Antibody variants against a KEOPS complex Pcc1-like subunit

The starting design is an antibody Fv that sits across the helices and neighbouring loops of a KEOPS complex Pcc1-like subunit from Halobacteriales. All structures and binding effects here are computed and would need confirming by experiment.

Target: MTRHATIRSTVPDPETIAEAIAPDNTDQIETAVDENEVQTTIERETTAGLRSTADDYAMNLSVAIEVAATANRHDTNERSDPTNT

Starting design: VH: EVQLVQSGAEVKKPGESLKISCKGSGYSFTSYRIGWVRQMPGKGLEWMGIIYPKLLYARYSPSFQGQVTISADKSITTAYLQWSSLKASDTAMYYCARIGMAPEENLAHWGQGTLVTVSS VL: DIVMTQTPLSSPVTLGQPASISCRSSQSLDDIFGFASLYWLQQRPGQPPRLLIYEVSYRLSGVPDRFSGSGAGTDFTLKISRVEAEDVGVYYCMQKDRPLFTFGGGTKVEIK

H: and L: mark the antibody's heavy and light chains, each numbered sequentially, and unprefixed residues belong to the target. H:Y52, H:L55 and H:Y57 gather around helical V63, while H:M101 lies against P23, I29, D56 and Y57. L:F33 and L:F35 both rest on R51. Salt bridges join H:R33 and L:K96 to D56, H:R59 to E66, and H:E104 to R44. Each mutant is built from and compared with the incumbent, the best design so far.

1. Is the mutant with H:K54→R, H:M101→F and H:E104→D predicted to bind more strongly? No, it appears weaker. The original residues hydrogen-bond to E19's backbone, nestle against I29 and pair with R44, respectively. A rigid ring may fit poorly, or the shorter acid may fall short of R44, but no reliable pose emerges to show either.

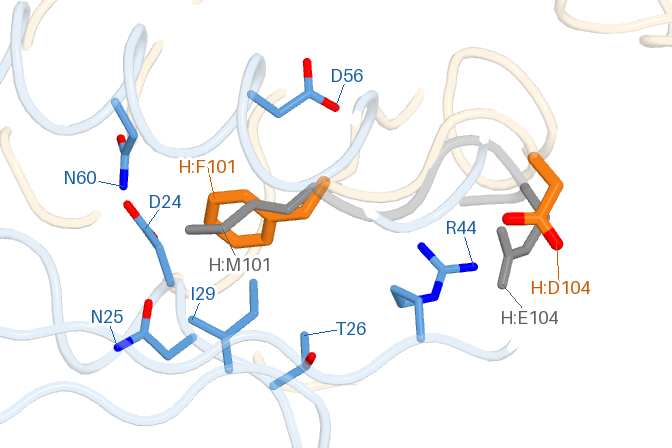
H:M101→F and H:E104→D, with old side chains gray, new ones orange, and target residues including I29, R44 and D56 blue. In every panel, a dashed line is a polar contact in that particular model; the text counts only contacts that most of the models share.

2. Would H:K54→S, H:L55→V and H:M101→T be a step backward? Yes, predicted binding worsens. The mutant cannot be placed with confidence, but all three side chains shrink, plausibly loosening the packing around A20, V63 and I29.

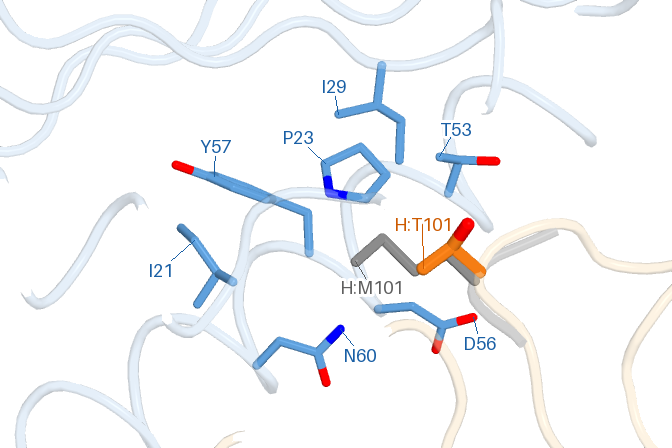
H:M101→T beside target P23, I29, D56 and Y57.

3. Is the mutant with H:R33→M and H:Y57→F predicted to be the better binder? No, it comes out worse, with an uncertain pose. Phenylalanine keeps the ring that covers V63 and V67, whereas neutral methionine cannot form a salt bridge with D56, making the lost charge the likelier cause.

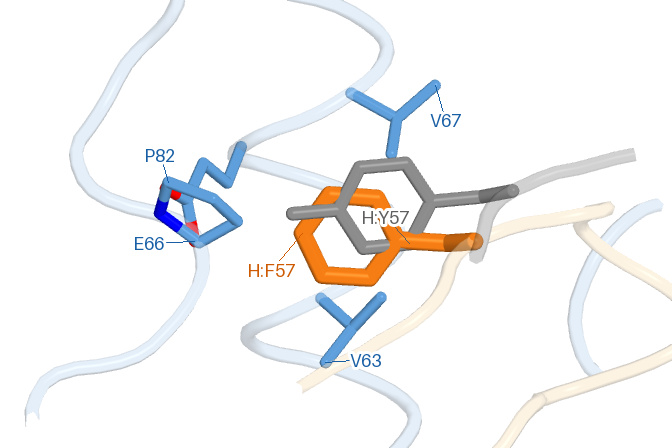
H:Y57→F beside target V63, E66 and V67.

4. Are H:R33→G, L:F33→R and L:E55→D expected to strengthen binding? No, it appears to weaken. The geometry is unresolved, but glycine removes a partner of D56, arginine puts a positive charge where a ring rests on R51, and aspartate shortens the hydrogen-bond partner of S52. Any of these could contribute.

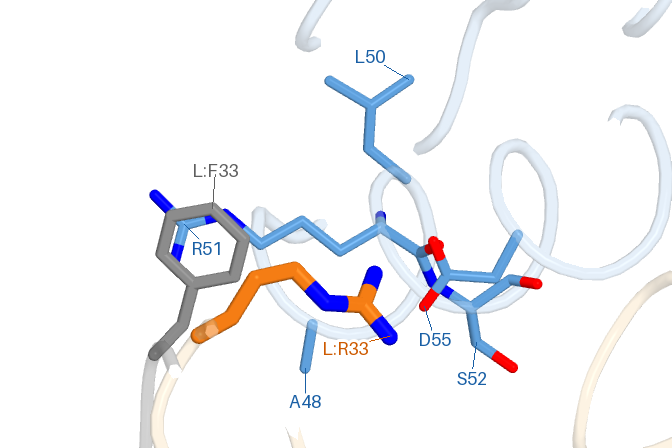
L:F33→R laid onto the earlier design's pose, near target A48, R51 and D55.

5. Would H:A102→L and L:R98→G set this binder back? No, they are a large predicted step forward, and both pass into the new incumbent. Alanine only grazes R44 and T53, whereas leucine packs against R44. L:R98 has no lasting contact; glycine there brushes M59, and neighbouring L:P99 now settles on that methionine. The added packing seems to outweigh that lost between H:K54 and E19 and between L:F35 and R51, though neither change can be credited alone.

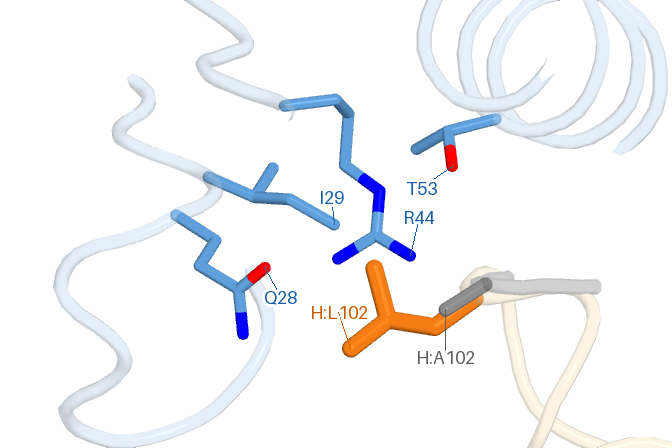
H:A102→L among target Q28, I29, R44 and T53.

6. Do H:R33→V, H:L55→Y and H:L102→S make a better predicted binder? No, a far worse one. Valine cannot pair with D56, serine offers R44 little packing surface, and tyrosine adds bulk beside A64. Without a trustworthy pose, these remain possible explanations.

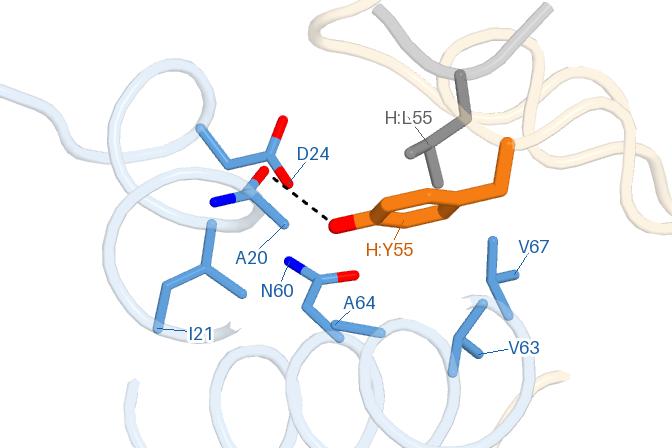
H:L55→Y near target A20, V63, A64 and V67.

7. Is tighter binding predicted with H:S28→F, H:R33→S and H:Y52→K? No, it looks far weaker, and no convincing arrangement emerges. H:S28 has no stable contact to lose, so suspicion falls on removing the salt bridge to D56 and swapping the ring over N60 and V63 for a charged chain.

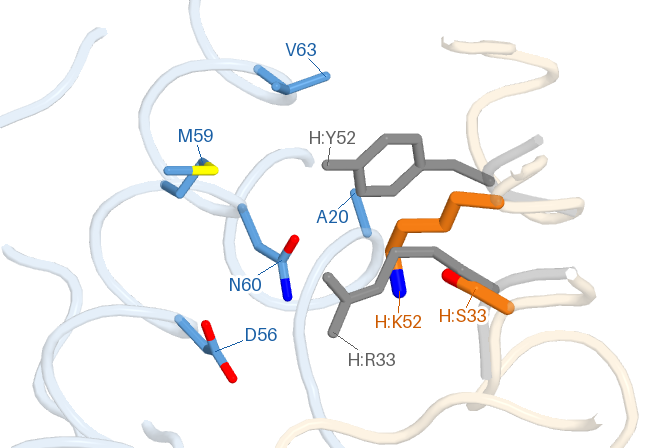
H:Y52→K and H:R33→S near target D56, N60 and V63.

8. Would H:P103→Q, H:E104→D and L:D31→W be a step backward? Yes, modelled binding worsens sharply. In the incumbent, H:P103 rests on S52, H:E104 pairs with R44, and L:D31 pairs with R51 despite lying near acidic D55. The changes may loosen the loop and disrupt both salt bridges, although the mutant's placement is unclear.

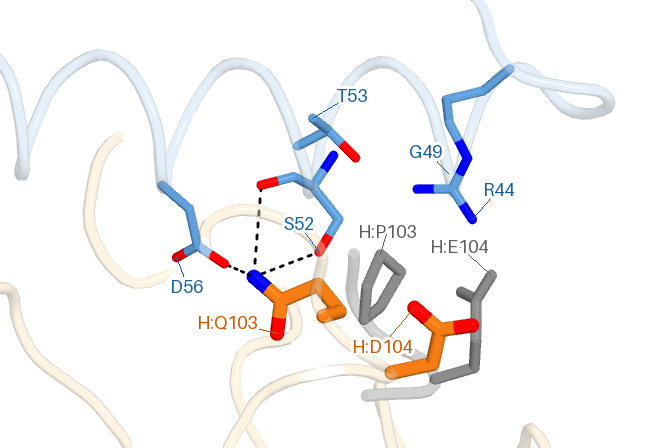
H:P103→Q and H:E104→D near target R44, G49 and S52.

9. Is the mutant with H:Y52→W, H:K54→R and L:I32→E predicted to be the better binder? Yes, and it becomes the incumbent with all three changes. Tryptophan keeps the V63 contact, extends onto M59 and hydrogen-bonds to N60. Arginine, with its branched hydrogen-bonding tip, holds the backbone of A22 as well as E19. Position L:32 makes no steady contact either way. Elsewhere, H:L102 reaches I29 and L:F35 regains R51. The heavy-chain changes offer the likeliest explanation, but their effects are not separated.

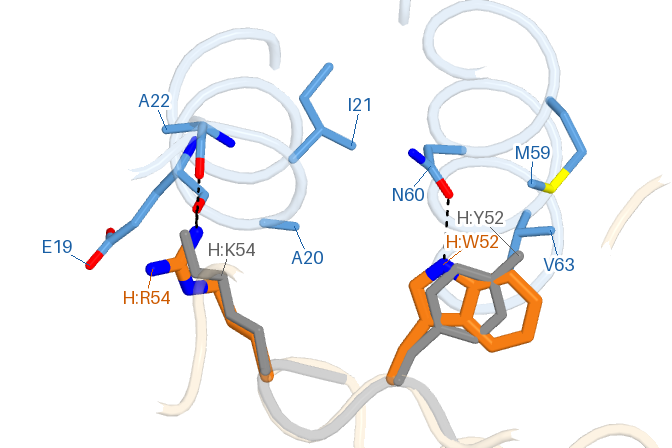
H:K54→R and H:Y52→W with target E19, A22, M59, N60 and V63.

10. Are H:Y27→V, H:L55→Y and L:E55→D expected to tighten binding? No, it appears much weaker. H:L55 touches A64, whereas tyrosine also covers A20, V63 and V67 and hydrogen-bonds to A20's backbone. L:D55 keeps the S52 bond, and position H:27 remains without a stable contact. Despite further gains elsewhere, H:S28 loses its packing on D24, and the backbone bonds from H:S31 to D24 and H:R54 to A22 disappear. The larger ring may gain its contacts at the expense of the hold on that target loop.

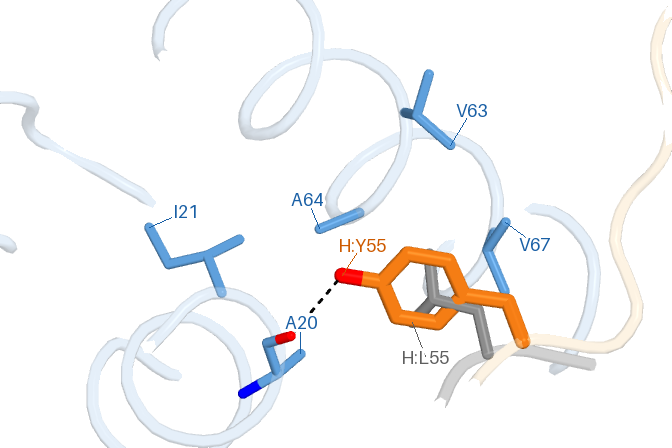
H:L55→Y among target A20, I21, V63, A64 and V67.

11. Would H:P103→L and L:F35→T set the binder back? Yes, predicted binding declines. Leucine packs against S52, which proline only skims in this incumbent, but threonine keeps just A48 from the ring's contacts with T47, A48 and R51. The H:R59 bridge to E66 and L:E55 bond to S52 also vanish. These losses probably outweigh both the new packing and the separation of L:D31 from like-charged D55.

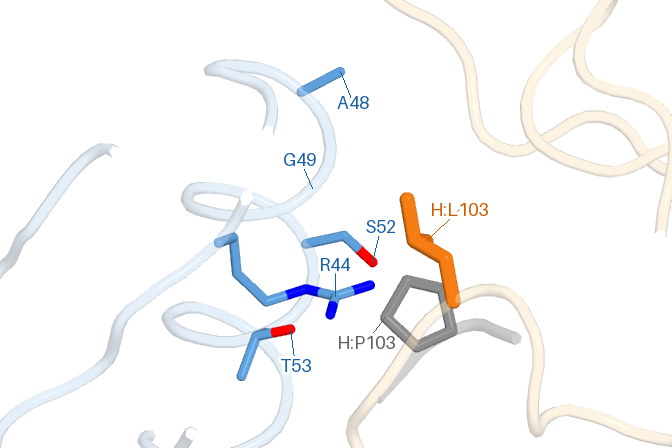
H:P103→L near target R44, G49, S52 and T53.

12. Do H:W52→F and H:M101→F give a better predicted binder? No, a far worse one, lacking a dependable pose. Phenylalanine cannot supply tryptophan's hydrogen bond to N60, and it may be too rigid for methionine's place among I29, Y57 and N60.

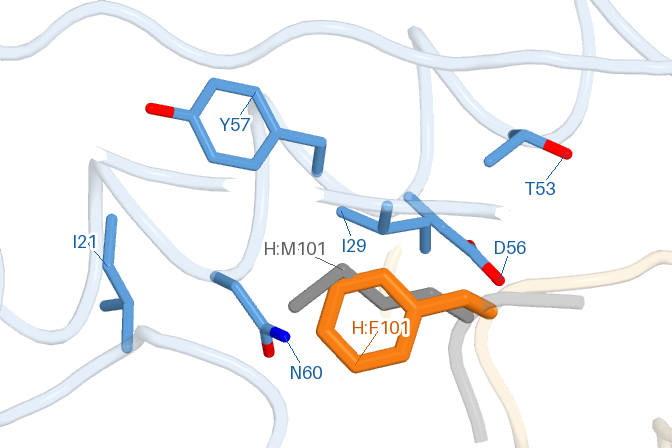
H:M101→F beside target I29, T53, Y57 and N60.

13. Is the mutant with H:S28→M and L:D31→S predicted to bind more strongly? No, it appears comparable, and the incumbent stays. L:S31 removes a like charge near D55 and only brushes R51, while H:M28 gives up the packing on D24 and H:L55 gains V63. These effects may cancel, or each may be small.

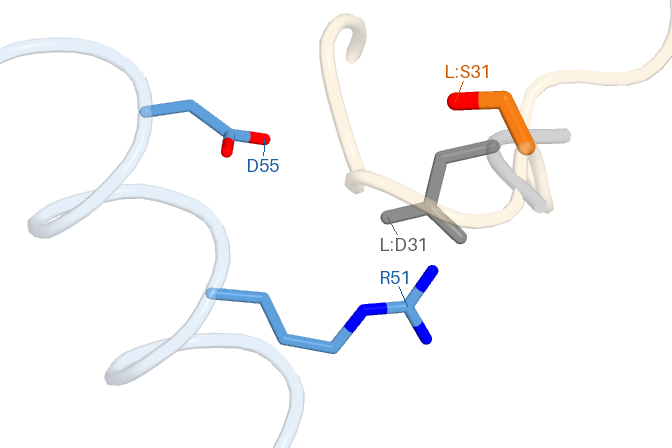
L:D31→S near target R51 and D55.

14. Would H:W52→Y and H:R54→W be a step backward? Yes, a large one in predicted binding. Tyrosine lies against N60 and V63 but lacks the M59 contact and N60 hydrogen bond. H:W54 bonds to the backbone of A20 instead of E19 and A22, and H:R59 loses its bridge to E66. The loss of polar anchors is a plausible cause.

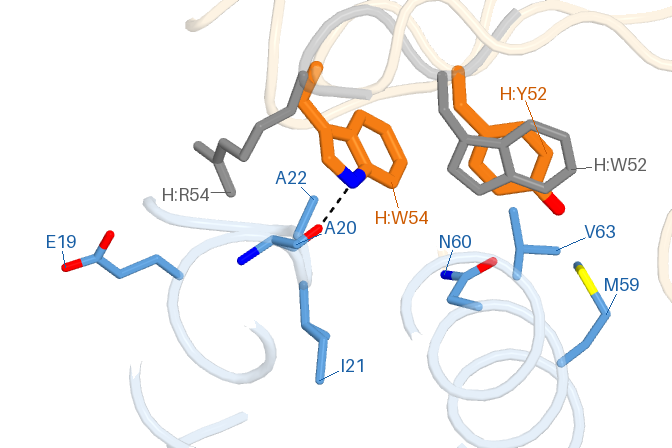
H:R54→W and H:W52→Y with target E19, A20, A22, M59 and N60.

15. Is the mutant with H:R33→I and L:F35→H predicted to be the better binder? No, it fares far worse. Isoleucine forfeits the D56 salt bridge and merely grazes N60, while histidine retains A48 but leaves T47 and R51. Lost charge pairing and reduced packing probably both matter.

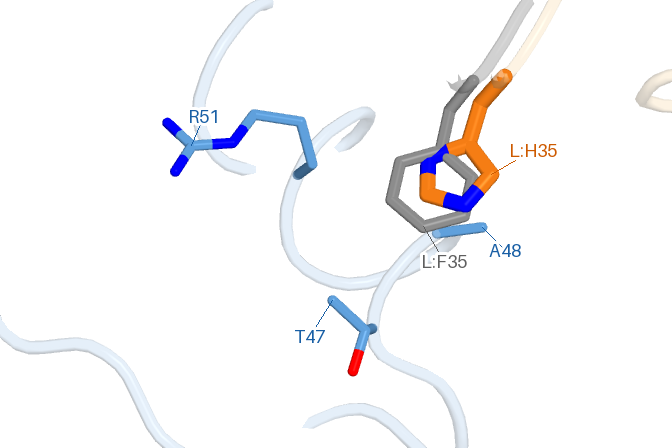
L:F35→H beside target T47, A48 and R51.

16. Are H:W52→F and L:F35→Y expected to strengthen binding? No, it appears weaker. Both new rings keep their predecessors' packing partners, and H:P103 gains S52. However, the hydrogen bond from position H:52 to N60 goes, as does the H:S28 contact with D24. This suggests that tryptophan offers more than hydrophobic surface, though a cost from tyrosine's hydroxyl cannot be excluded.

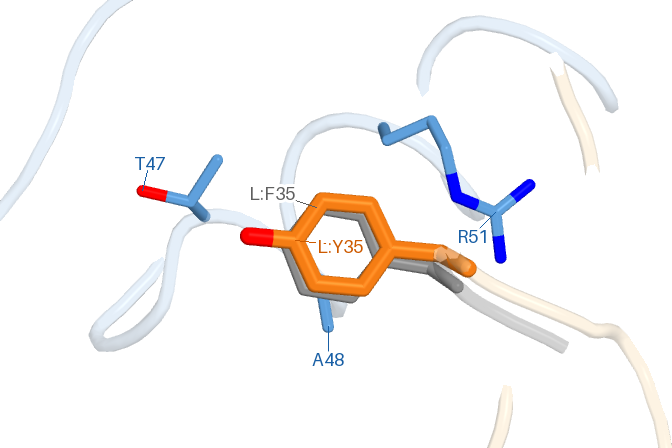
L:F35→Y beside target T47, A48 and R51.

17. Would H:R54→K and H:M101→Q set the binder back? No, the prediction is more like standing still, and the incumbent remains. Lysine keeps E19 and A20 but drops the A22 bond. Glutamine retains only I29 among methionine's partners, and H:S31 loses its bond to D24. The contacts do not explain why so little changes; perhaps long, flexible side chains suffice at both positions.

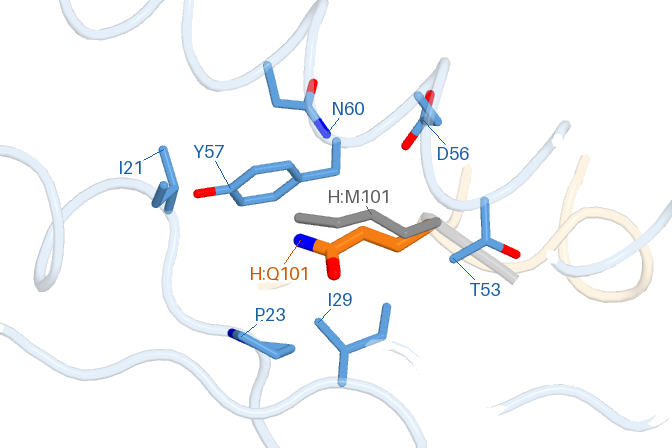
H:M101→Q near target I29, T53, Y57 and N60.

The best design overall is mutant 9, which carries H:Y52→W, H:K54→R, H:A102→L, L:I32→E and L:R98→G. It is predicted to bind far better than the start, with moderate confidence in the modelled interface.

Final design: VH: EVQLVQSGAEVKKPGESLKISCKGSGYSFTSYRIGWVRQMPGKGLEWMGIIWPRLLYARYSPSFQGQVTISADKSITTAYLQWSSLKASDTAMYYCARIGMLPEENLAHWGQGTLVTVSS VL: DIVMTQTPLSSPVTLGQPASISCRSSQSLDDEFGFASLYWLQQRPGQPPRLLIYEVSYRLSGVPDRFSGSGAGTDFTLKISRVEAEDVGVYYCMQKDGPLFTFGGGTKVEIK

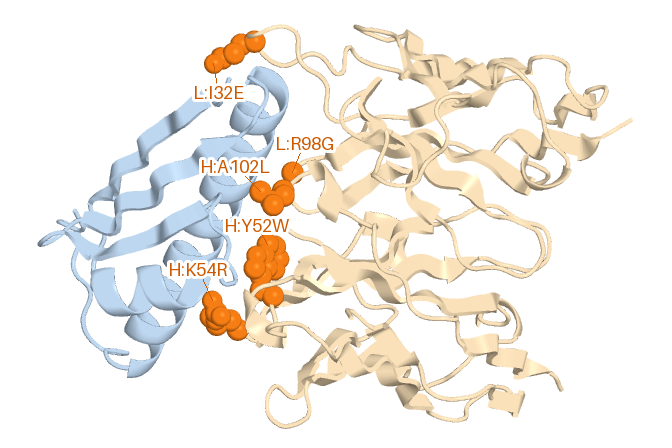
The final complex, with the target pale blue, the binder pale orange and side chains that differ from the start as orange spheres.

For this target, the predictions favor hydrophobic packing supported by complementary charges. The packing comes from tryptophan at H:52, covering M59 and V63 while bonding to N60; leucine at H:102, against Q28, I29 and R44; and phenylalanine at L:35, over T47, A48 and R51. Glycine at L:98 accompanies the contact of L:P99 with M59. The favored charges are H:R33 and L:K96 facing D56, H:R59 facing E66, and H:E104 facing R44. Position H:54 suits a long basic side chain that reaches E19's backbone, and H:101 a flexible, unbranched one beside I29.

The predictions argue against removing the charge at H:33, shortening H:E104, replacing L:F35 with something smaller and more polar, or putting aromatic rings at H:54, H:55 or H:101, even where a ring adds contacts. Because every mutant combines changes, these preferences are inferences about each position.